Designing a minibinder against a DUF3168 domain-containing protein

How does a small helical protein grip a sheet where aromatic rings lie among charged side chains? That is the problem posed by this site on a DUF3168 domain-containing protein. Covering rings is usually favorable, but covering charges takes away their water, and a binder must offer something in return. Every effect on binding described here, like every structure, is computed rather than measured.

The target sequence: MRDHESALQQALIAHLRADSAIRALLGEPARVWDQAPRDVDWPWLAVGRSESRPVAADGCGVEHTLSLRCASLFSGTEEARAVLAAVRAALHEATLEADGVRTVSIRAIYADVFRSNDQKRIWGVVRVRAVTEEI

The starting binder, 88 residues long: MEKEVREKVRKEARIRLRKMIEKKIEEGDTDLSGKDSIAFRMTFNFLDGEIGDIVDLDDDADFQKYENELYDIFEEVFEELKKELLGQ

Backbone model:
């Protein structure tokens, strides 16, 4: 069985980094990380907690739920909301592929934008659900 | 995180999750749909609140470390409450 989790993460980051709306918001090269560097410029997007479980009786499918977290220093929610909208649009009808694994489906299932308790930061989050299979 | 902090987090999480689960059961949601959204929002509230003085929210590595620890605690508590309240 192939490493569906690694393949999905690799393909997702590459896909988002290639997206024109994402690049317009997160810079060149687009600030999309599996773990953001300590001194990275803002705004940025990082892949967070991921969970997976096998699906289907044939054992060749994996279901994933993972997070994307947007960090923003803009004075309001507009920047973070734009990033989340671009992420949702980039995943719409997308088929991602890496290392002999491809998505059967991928979509945003939850999104929220909120201000930190100390009022200094805006966080955006998207929860993503995907099903992958071996090619 | 340290054992004493973990126990305080676990106690607080149990109180909050119990209220949420009881509300969902009252509304007829015995599948407890939206569990992931509940756990996510609670995790962020704890990172920014109850353990906010030990987490560096600007350091994504530190954020992710504590996020994972909190999520594991919340899953444990959730499963305990599910058995207690629904017999599952």
């Amino acid at each position: 069985m192939r490493d569906h989790e690694s393949a999905l993460q690799q393909a997702l980051i590459a896909h988002l980094r290639a997206d024109s709306a994402i690049r317009a918001l997160l810079g060149e090269p687009a600030r999309v990380w599996d773990q953001a560097p300590r001194d990275v410029d803002w705004p940025w997007l990082a892949v967070g907690r991921s969970e997976s479980r096998p699906v289907a009786a044939d054992g060749c499918g994996v279901e994933h739920t993972l997070s994307l977290r947007c960090a923003s220093l803009f004075s309001g929610t507009e920047e973070a909301r734009a990033v989340l909208a671009a992420v949702r649009a980039a995943l719409h009808e997308a088929t991602l592929e890496a290392d002999g694994v491809r998505t059967v489906s991928i979509r945003a299932i939850y999104a929220d934008v909120f201000r930190s308790n100390d009022q200094k930061r805006i966080w955006g989050v998207v929860r993503v659900r995907a099903v992958t299979e071996e090619i | 995180m340290e054992k004493e902090v973990r126990e305080k987090v676990r106690k607080e999480a149990r109180i909050r999750l119990r209220k949420m689960i009881e509300k969902k059961i009252e509304e007829g949601d015995t599948d407890l749909s939206g569990k992931d959204s509940i756990a996510f929002r609670m995790t962020f509230n704890f990172l920014d609140g109850e353990i906010g003085d030990i987490v560096d929210l600007d350091d994504d590595a530190d954020f992710q470390k504590y996020e994972n620890e909190l999520y594991d605690i919340f899953e444990e508590v959730f499963e305990e409450l599910k058995k207690e309240l629904l017999g599952q």

The binder faces the target with its second and third helices and the loop between them. Each design edits the template, meaning the best binder so far, and is compared with it.

1. We begin with K35E/A39Q/F40G/E50K, which is predicted to be severely damaging. The binder no longer has a reliable placement. Of the edited residues, only Phe40 in helix 2 has steady contacts in the template, lying against target Tyr110 and Val125. Losing that ring is the likeliest cause, and glycine may also loosen the helix.

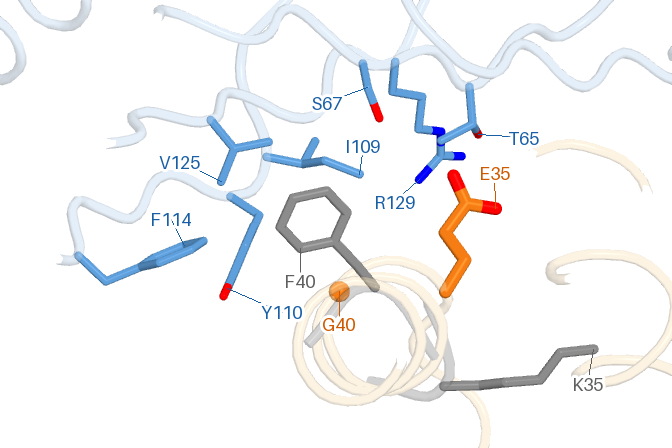
F40G and K35E on the template's pose near target Tyr110 and Val125, with old side chains gray, new ones orange and target residues blue. Dashes in these pictures mark polar contacts in a single prediction; only those that persist from model to model count as bonds in the text.

2. R41W/T43I, in helix 2, is also predicted to be very damaging, and no convincing complex emerges. In the template, Arg41 hydrogen-bonds to target Tyr110 and forms a salt bridge with target Asp112, while binder Thr43 has no steady partner. A rigid, neutral tryptophan probably substitutes poorly for the flexible, charged arginine.

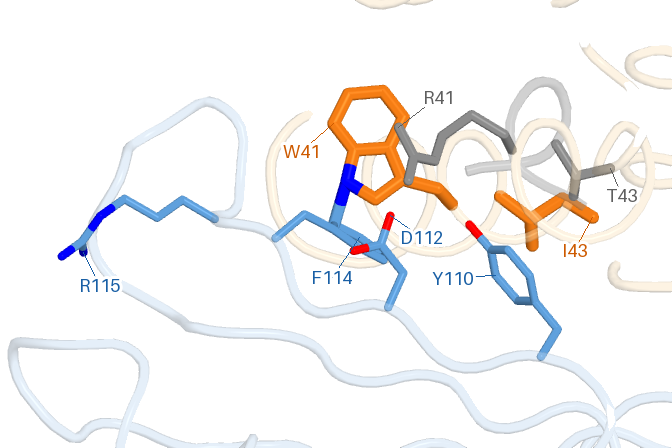
R41W and T43I, with target Tyr110, Asp112, Phe114 and Arg115.

3. Next comes R6I/E22L/I51G/I54E, predicted to be tolerated, with essentially no change. These positions, in helix 1 and the loop after helix 2, make no lasting contact with the target before or after, which may be why such different chemistry matters so little. The template stays.

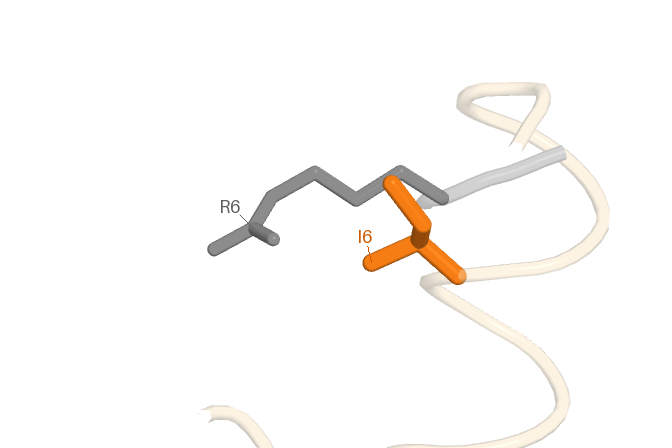
R6I, with no target residue near enough to draw.

4. With F44Y/A61E, the prediction is neutral, and neither edit is kept. The helix 2 ring still meets target Arg69 and Phe114 but trades Trp123 for Val125, while binder Phe63 picks up target Trp123. Position 61 in helix 3 stays against target Gln35. The contacts seem to be redistributed without net gain.

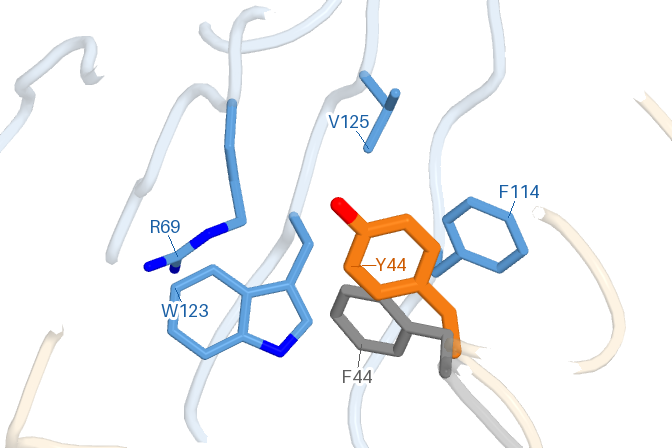
F44Y among target Arg69, Phe114, Trp123 and Val125.

5. L57H/D60T is predicted to be heavily damaging, leaving the binding arrangement uncertain. The template's loop residue Leu57 only grazes the target. Its Asp60, in helix 3, pairs with target Arg69, hydrogen-bonds to the backbone of target Ala36 and rests against target Trp44. Threonine cannot supply that charge, making D60T the stronger suspect.

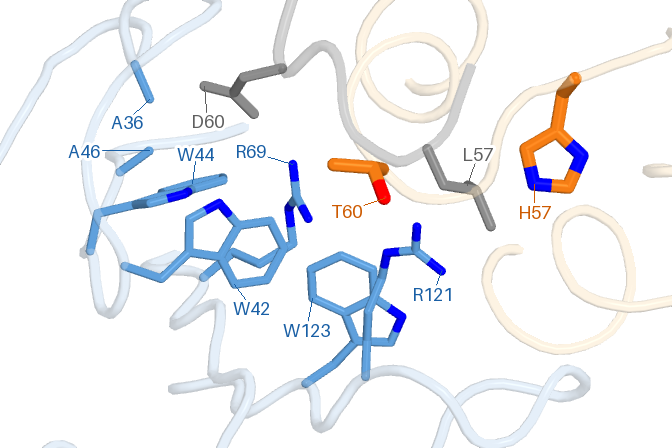
D60T and L57H on the template's pose, near target Ala36, Trp44, Arg69 and Trp123.

6. Now take F40Y/N45S/D62Q/F63Y, which is predicted to be advantageous. Binder Tyr40 keeps a ring against target Tyr110 and adds a hydrogen bond to target Arg127. Binder Tyr63 stays against target Arg69, which gains a hydrogen bond to the backbone of binder Leu57. Positions 45 and 62 remain without steady partners. Tyrosine plausibly suits a spot where ring and charge adjoin, though no edit is isolated. All four enter the template.

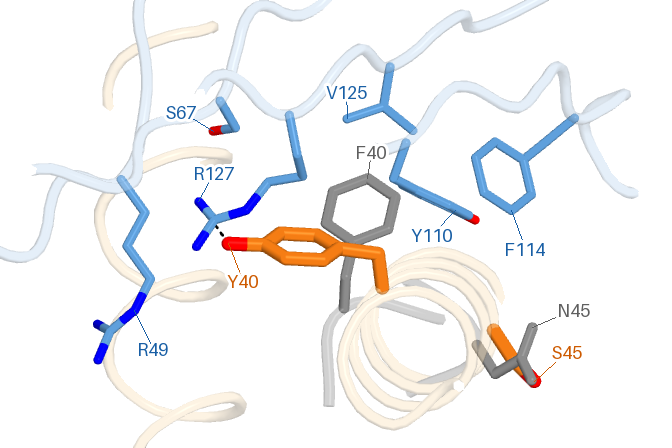
F40Y and N45S, with target Tyr110, Val125 and Arg127.

7. For I38Y/T43I, the predicted effect is strongly advantageous. Neither helix 2 position steadily touches the target, before or after, so direct contacts do not explain it. Elsewhere, binder Phe44 gains target Val125, and binder Glu67 hydrogen-bonds to the backbone of target Arg49, perhaps because the helices settle differently. Both edits are carried forward, and the presence of T43I here points to R41W as the trouble in design 2.

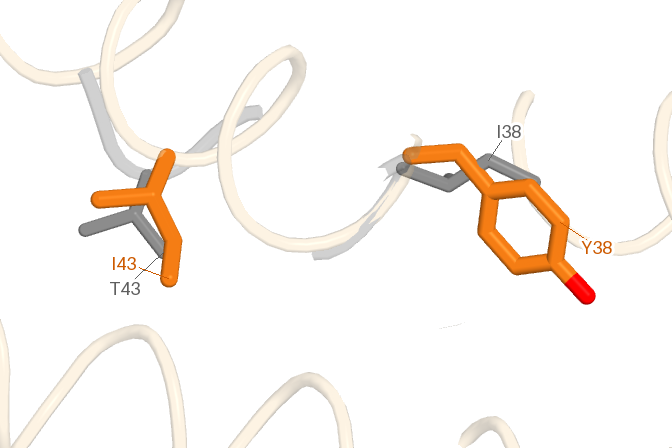
I38Y and T43I, with no target residue within drawing range.

8. D36E/Y40F/F44Y/Q64N is predicted to be sharply damaging. Binder Glu36 preserves a salt bridge to target Arg127, but Phe40 cannot keep the tyrosine's hydrogen bond to it. In helix 3, the shorter Asn64 gives up glutamine's bonds to the target backbone at Asp34 and Val47 and turns to target Arg69. Since F44Y is tolerated in design 4, these lost hydrogen bonds look the likelier cause.

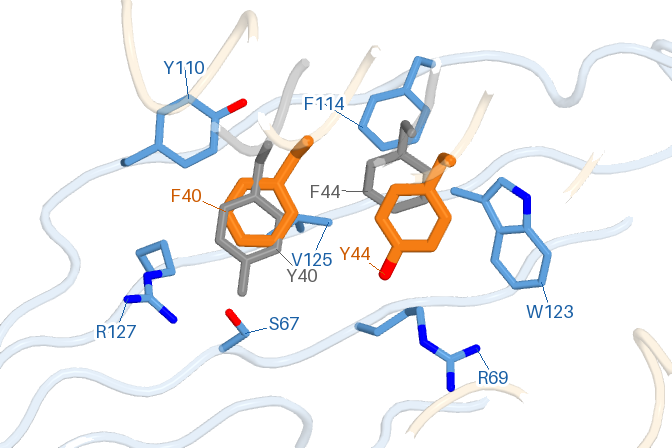
Y40F and F44Y, with target Arg69, Tyr110, Phe114 and Arg127.

9. The combination F44V/D48Y/Y63D/N68D comes out as highly damaging in prediction, with no trustworthy placement. It removes the binder rings that cover target Phe114, Trp123, Val125 and Arg69. It also replaces binder Asp48 and Asn68, which hydrogen-bond to target Asn117 and Arg49 respectively. Adding acids near arginines evidently does not make up for all that.

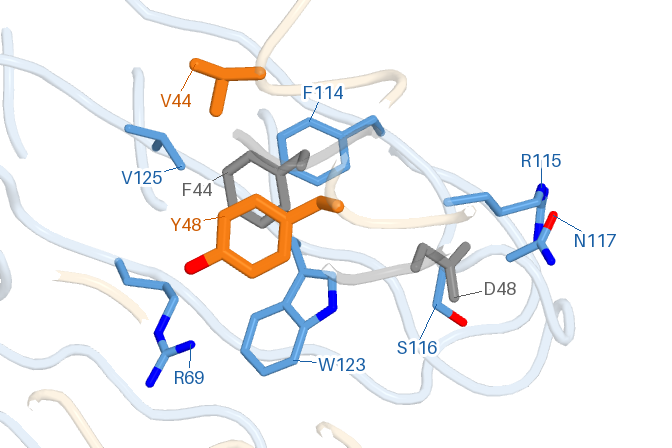
D48Y and F44V, with target Phe114, Asn117, Trp123 and Val125.

10. Y40L/D58Q/D60G/Y71N is likewise expected to be very damaging, and the complex is left undefined. In the template, Asp58 and Asp60 pair with target Arg121 and Arg69, Tyr40 bonds to target Arg127, and Tyr71 lies along target Arg49. Every edit thus alters an arginine's partner, and we cannot divide the blame.

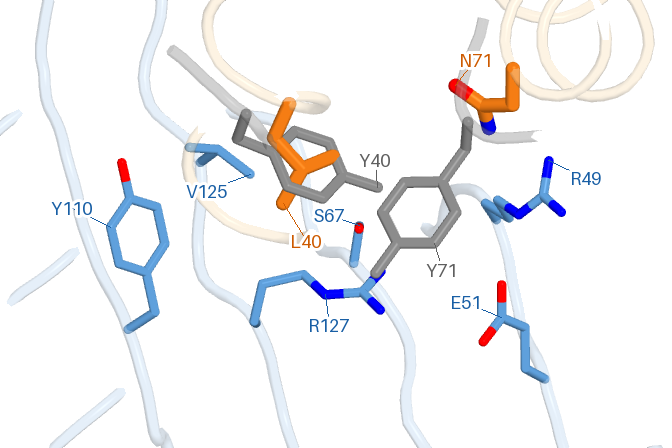
Y40L and Y71N, with target Arg49, Tyr110 and Arg127.

11. Consider D36Y/D48S/A61N/Y63A, predicted to be seriously damaging. Binder Tyr36 lies against target Tyr110 and Arg127 but forfeits the salt bridge, and binder Ala63 no longer reaches target Arg69. Binder Ser48 keeps only part of the bonding to target Asn117. A new hydrogen bond from binder Asn61 to target Gln35 appears too little to compensate.

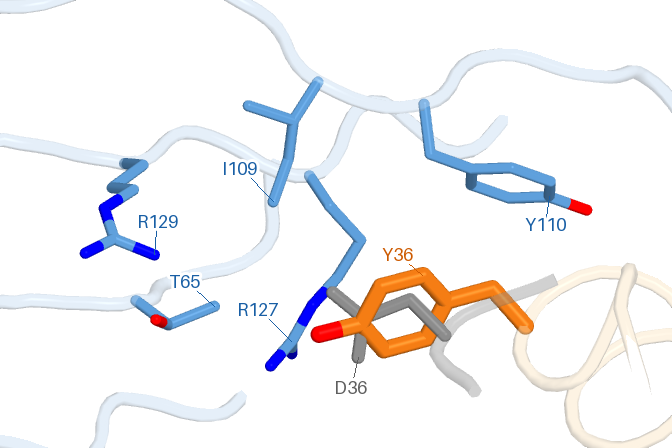
D36Y beside target Tyr110, Arg127 and Arg129.

12. The prediction for L57F/D60M is severely damaging, with no dependable fit to inspect. The template's Leu57 now touches target Trp123, where phenylalanine might crowd. Methionine at 60 has no carboxylate for target Arg69 or the Ala36 backbone. This echoes design 5, but both designs change the same two positions, so the role of binder Asp60 remains an inference.

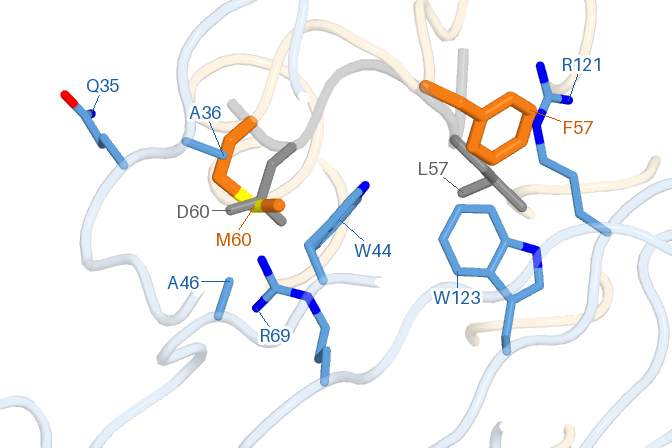
D60M and L57F, with target Ala36, Trp44, Arg69 and Trp123.

13. K24A/Y40G is predicted to be deeply damaging, and the binder finds no clear seat. Its Lys24, in helix 1, has no steady target contact, whereas its Tyr40 spans target Tyr110, Val125 and Arg127. Together with design 1, this suggests that stripping the ring from position 40 leaves a costly gap.

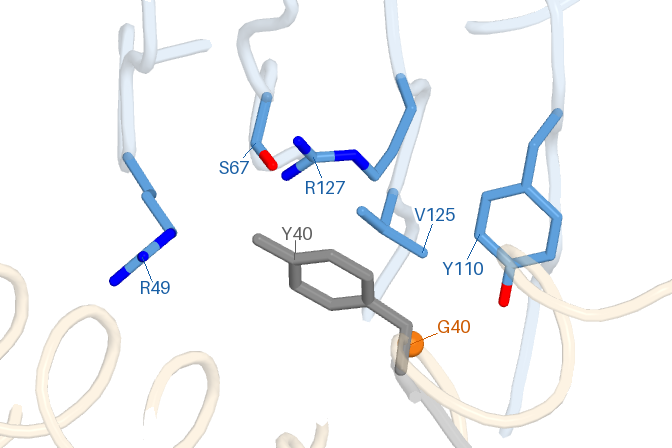
Y40G, with target Tyr110, Val125 and Arg127.

14. With D36E/D48E/D59G/Q64I, the computed effect is again very damaging. Binder Glu48 gains a salt bridge to target Arg121 and a hydrogen bond to target Trp123. But binder Glu36 loses target Arg127, Ile64 has no amide for the target backbone, and Gly59 may slacken the binder's loop. Attractive new contacts in one place can apparently be outweighed elsewhere.

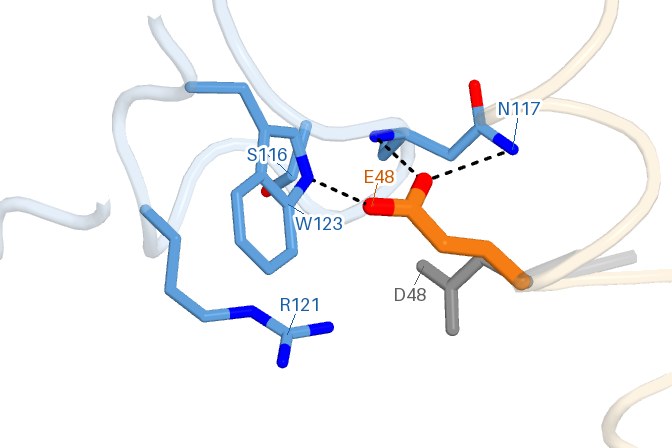
D48E, with the old binder laid onto the new pose, near target Ser116, Asn117, Arg121 and Trp123.

15. S37F/R41G is predicted to be greatly damaging, and no credible binding geometry results. In the template, Ser37 sits against target Tyr110, while Arg41 pairs with target Asp112 and leans on target Phe114. Glycine would erase the arginine's contacts and could weaken helix 2, though the bulky phenylalanine may contribute too.

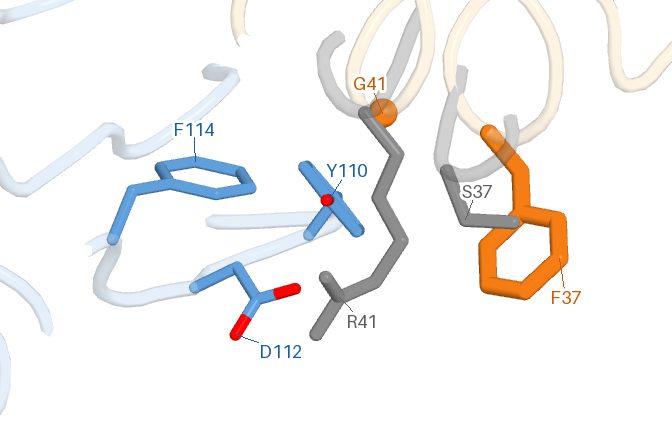
S37F and R41G on the template's pose, with target Tyr110, Asp112 and Phe114.

16. Turning to R41H/F44V, we find it predicted to be strongly damaging. Binder His41 hydrogen-bonds to target Tyr110 and Asp112, but without a salt bridge. Binder Val44 keeps target Phe114 and loses Trp123 and Val125, while binder Asp36 and Tyr40 lose their polar links to target Arg127. The shorter side chains may shift how helix 2 sits.

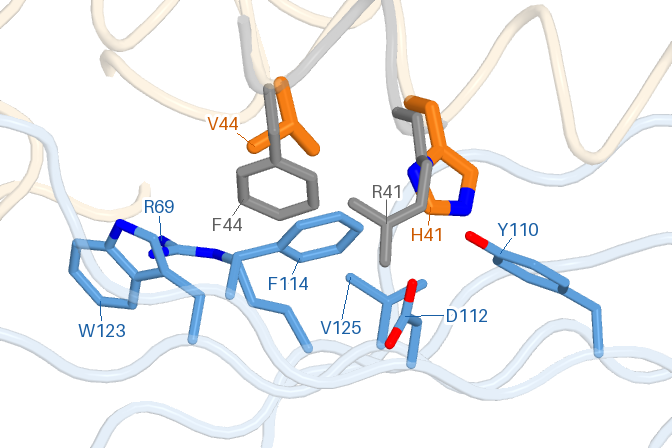
R41H and F44V, with target Tyr110, Asp112, Phe114 and Trp123.

17. V5L/S37K is predicted to be advantageous, and both edits join the template. Binder Leu5, in helix 1, makes no steady target contact. Binder Lys37 still lies against target Tyr110, though without the earlier backbone hydrogen bond. Meanwhile binder Asp36, Tyr40 and Asp59 gain contact with target Tyr110, Phe114 and Arg38 respectively. A snugger overall fit is plausible, but neither edit can take sole credit.

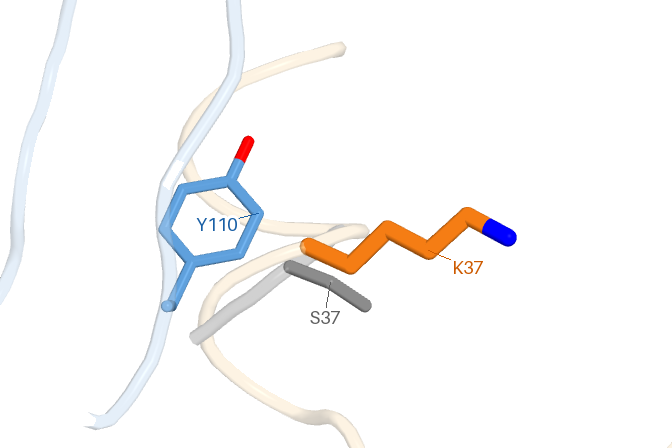
S37K beside target Tyr110.

Design 17 is the best overall, with a large predicted advantage over the start. It carries V5L/S37K/I38Y/F40Y/T43I/N45S/D62Q/F63Y.

Its sequence: MEKELREKVRKEARIRLRKMIEKKIEEGDTDLSGKDKYAYRMIFSFLDGEIGDIVDLDDDAQYQKYENELYDIFEEVFEELKKELLGQ

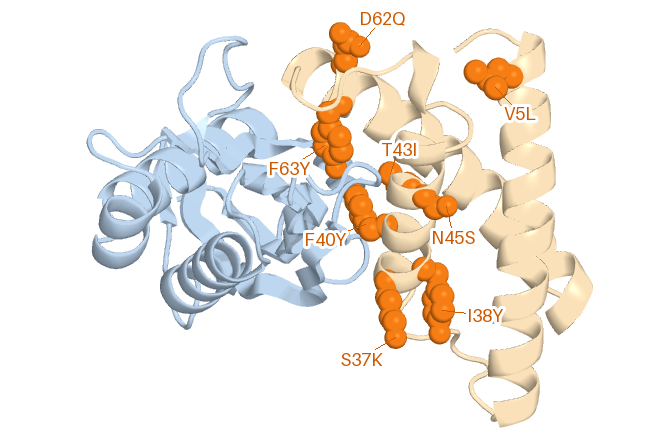
The final complex, with the target pale blue, the binder pale orange and side chains that differ from the start as orange spheres.

So what does this target want? On binder helix 2, the predictions favor rings at 40 and 44, covering target Tyr110, Phe114, Trp123 and Val125. Tyrosine at 40 also hydrogen-bonds to target Arg127, which binder Asp36 pairs with. Arginine is favored at 41, and lysine fits at 37.

Along the loop and helix 3, the predictions favor partners for the target's arginines: binder Asp56 and Asp59 for Arg38, Asp58 for Arg121, Asp60 and Tyr63 for Arg69, and Glu67, Asn68, Tyr71 and Asp72 for Arg49. Glutamine at binder position 64 supplies an amide long enough to reach the target backbone. Binder Tyr38 and Ile43 are favored as a pair, although they lie outside the contact surface.

The warnings all come from combined edits, but they recur. The predictions favor designs that avoid small or aliphatic side chains at binder positions 40 and 44, keep the aspartates at 36 and 60, and leave Arg41, Asp48 and Gln64 in place.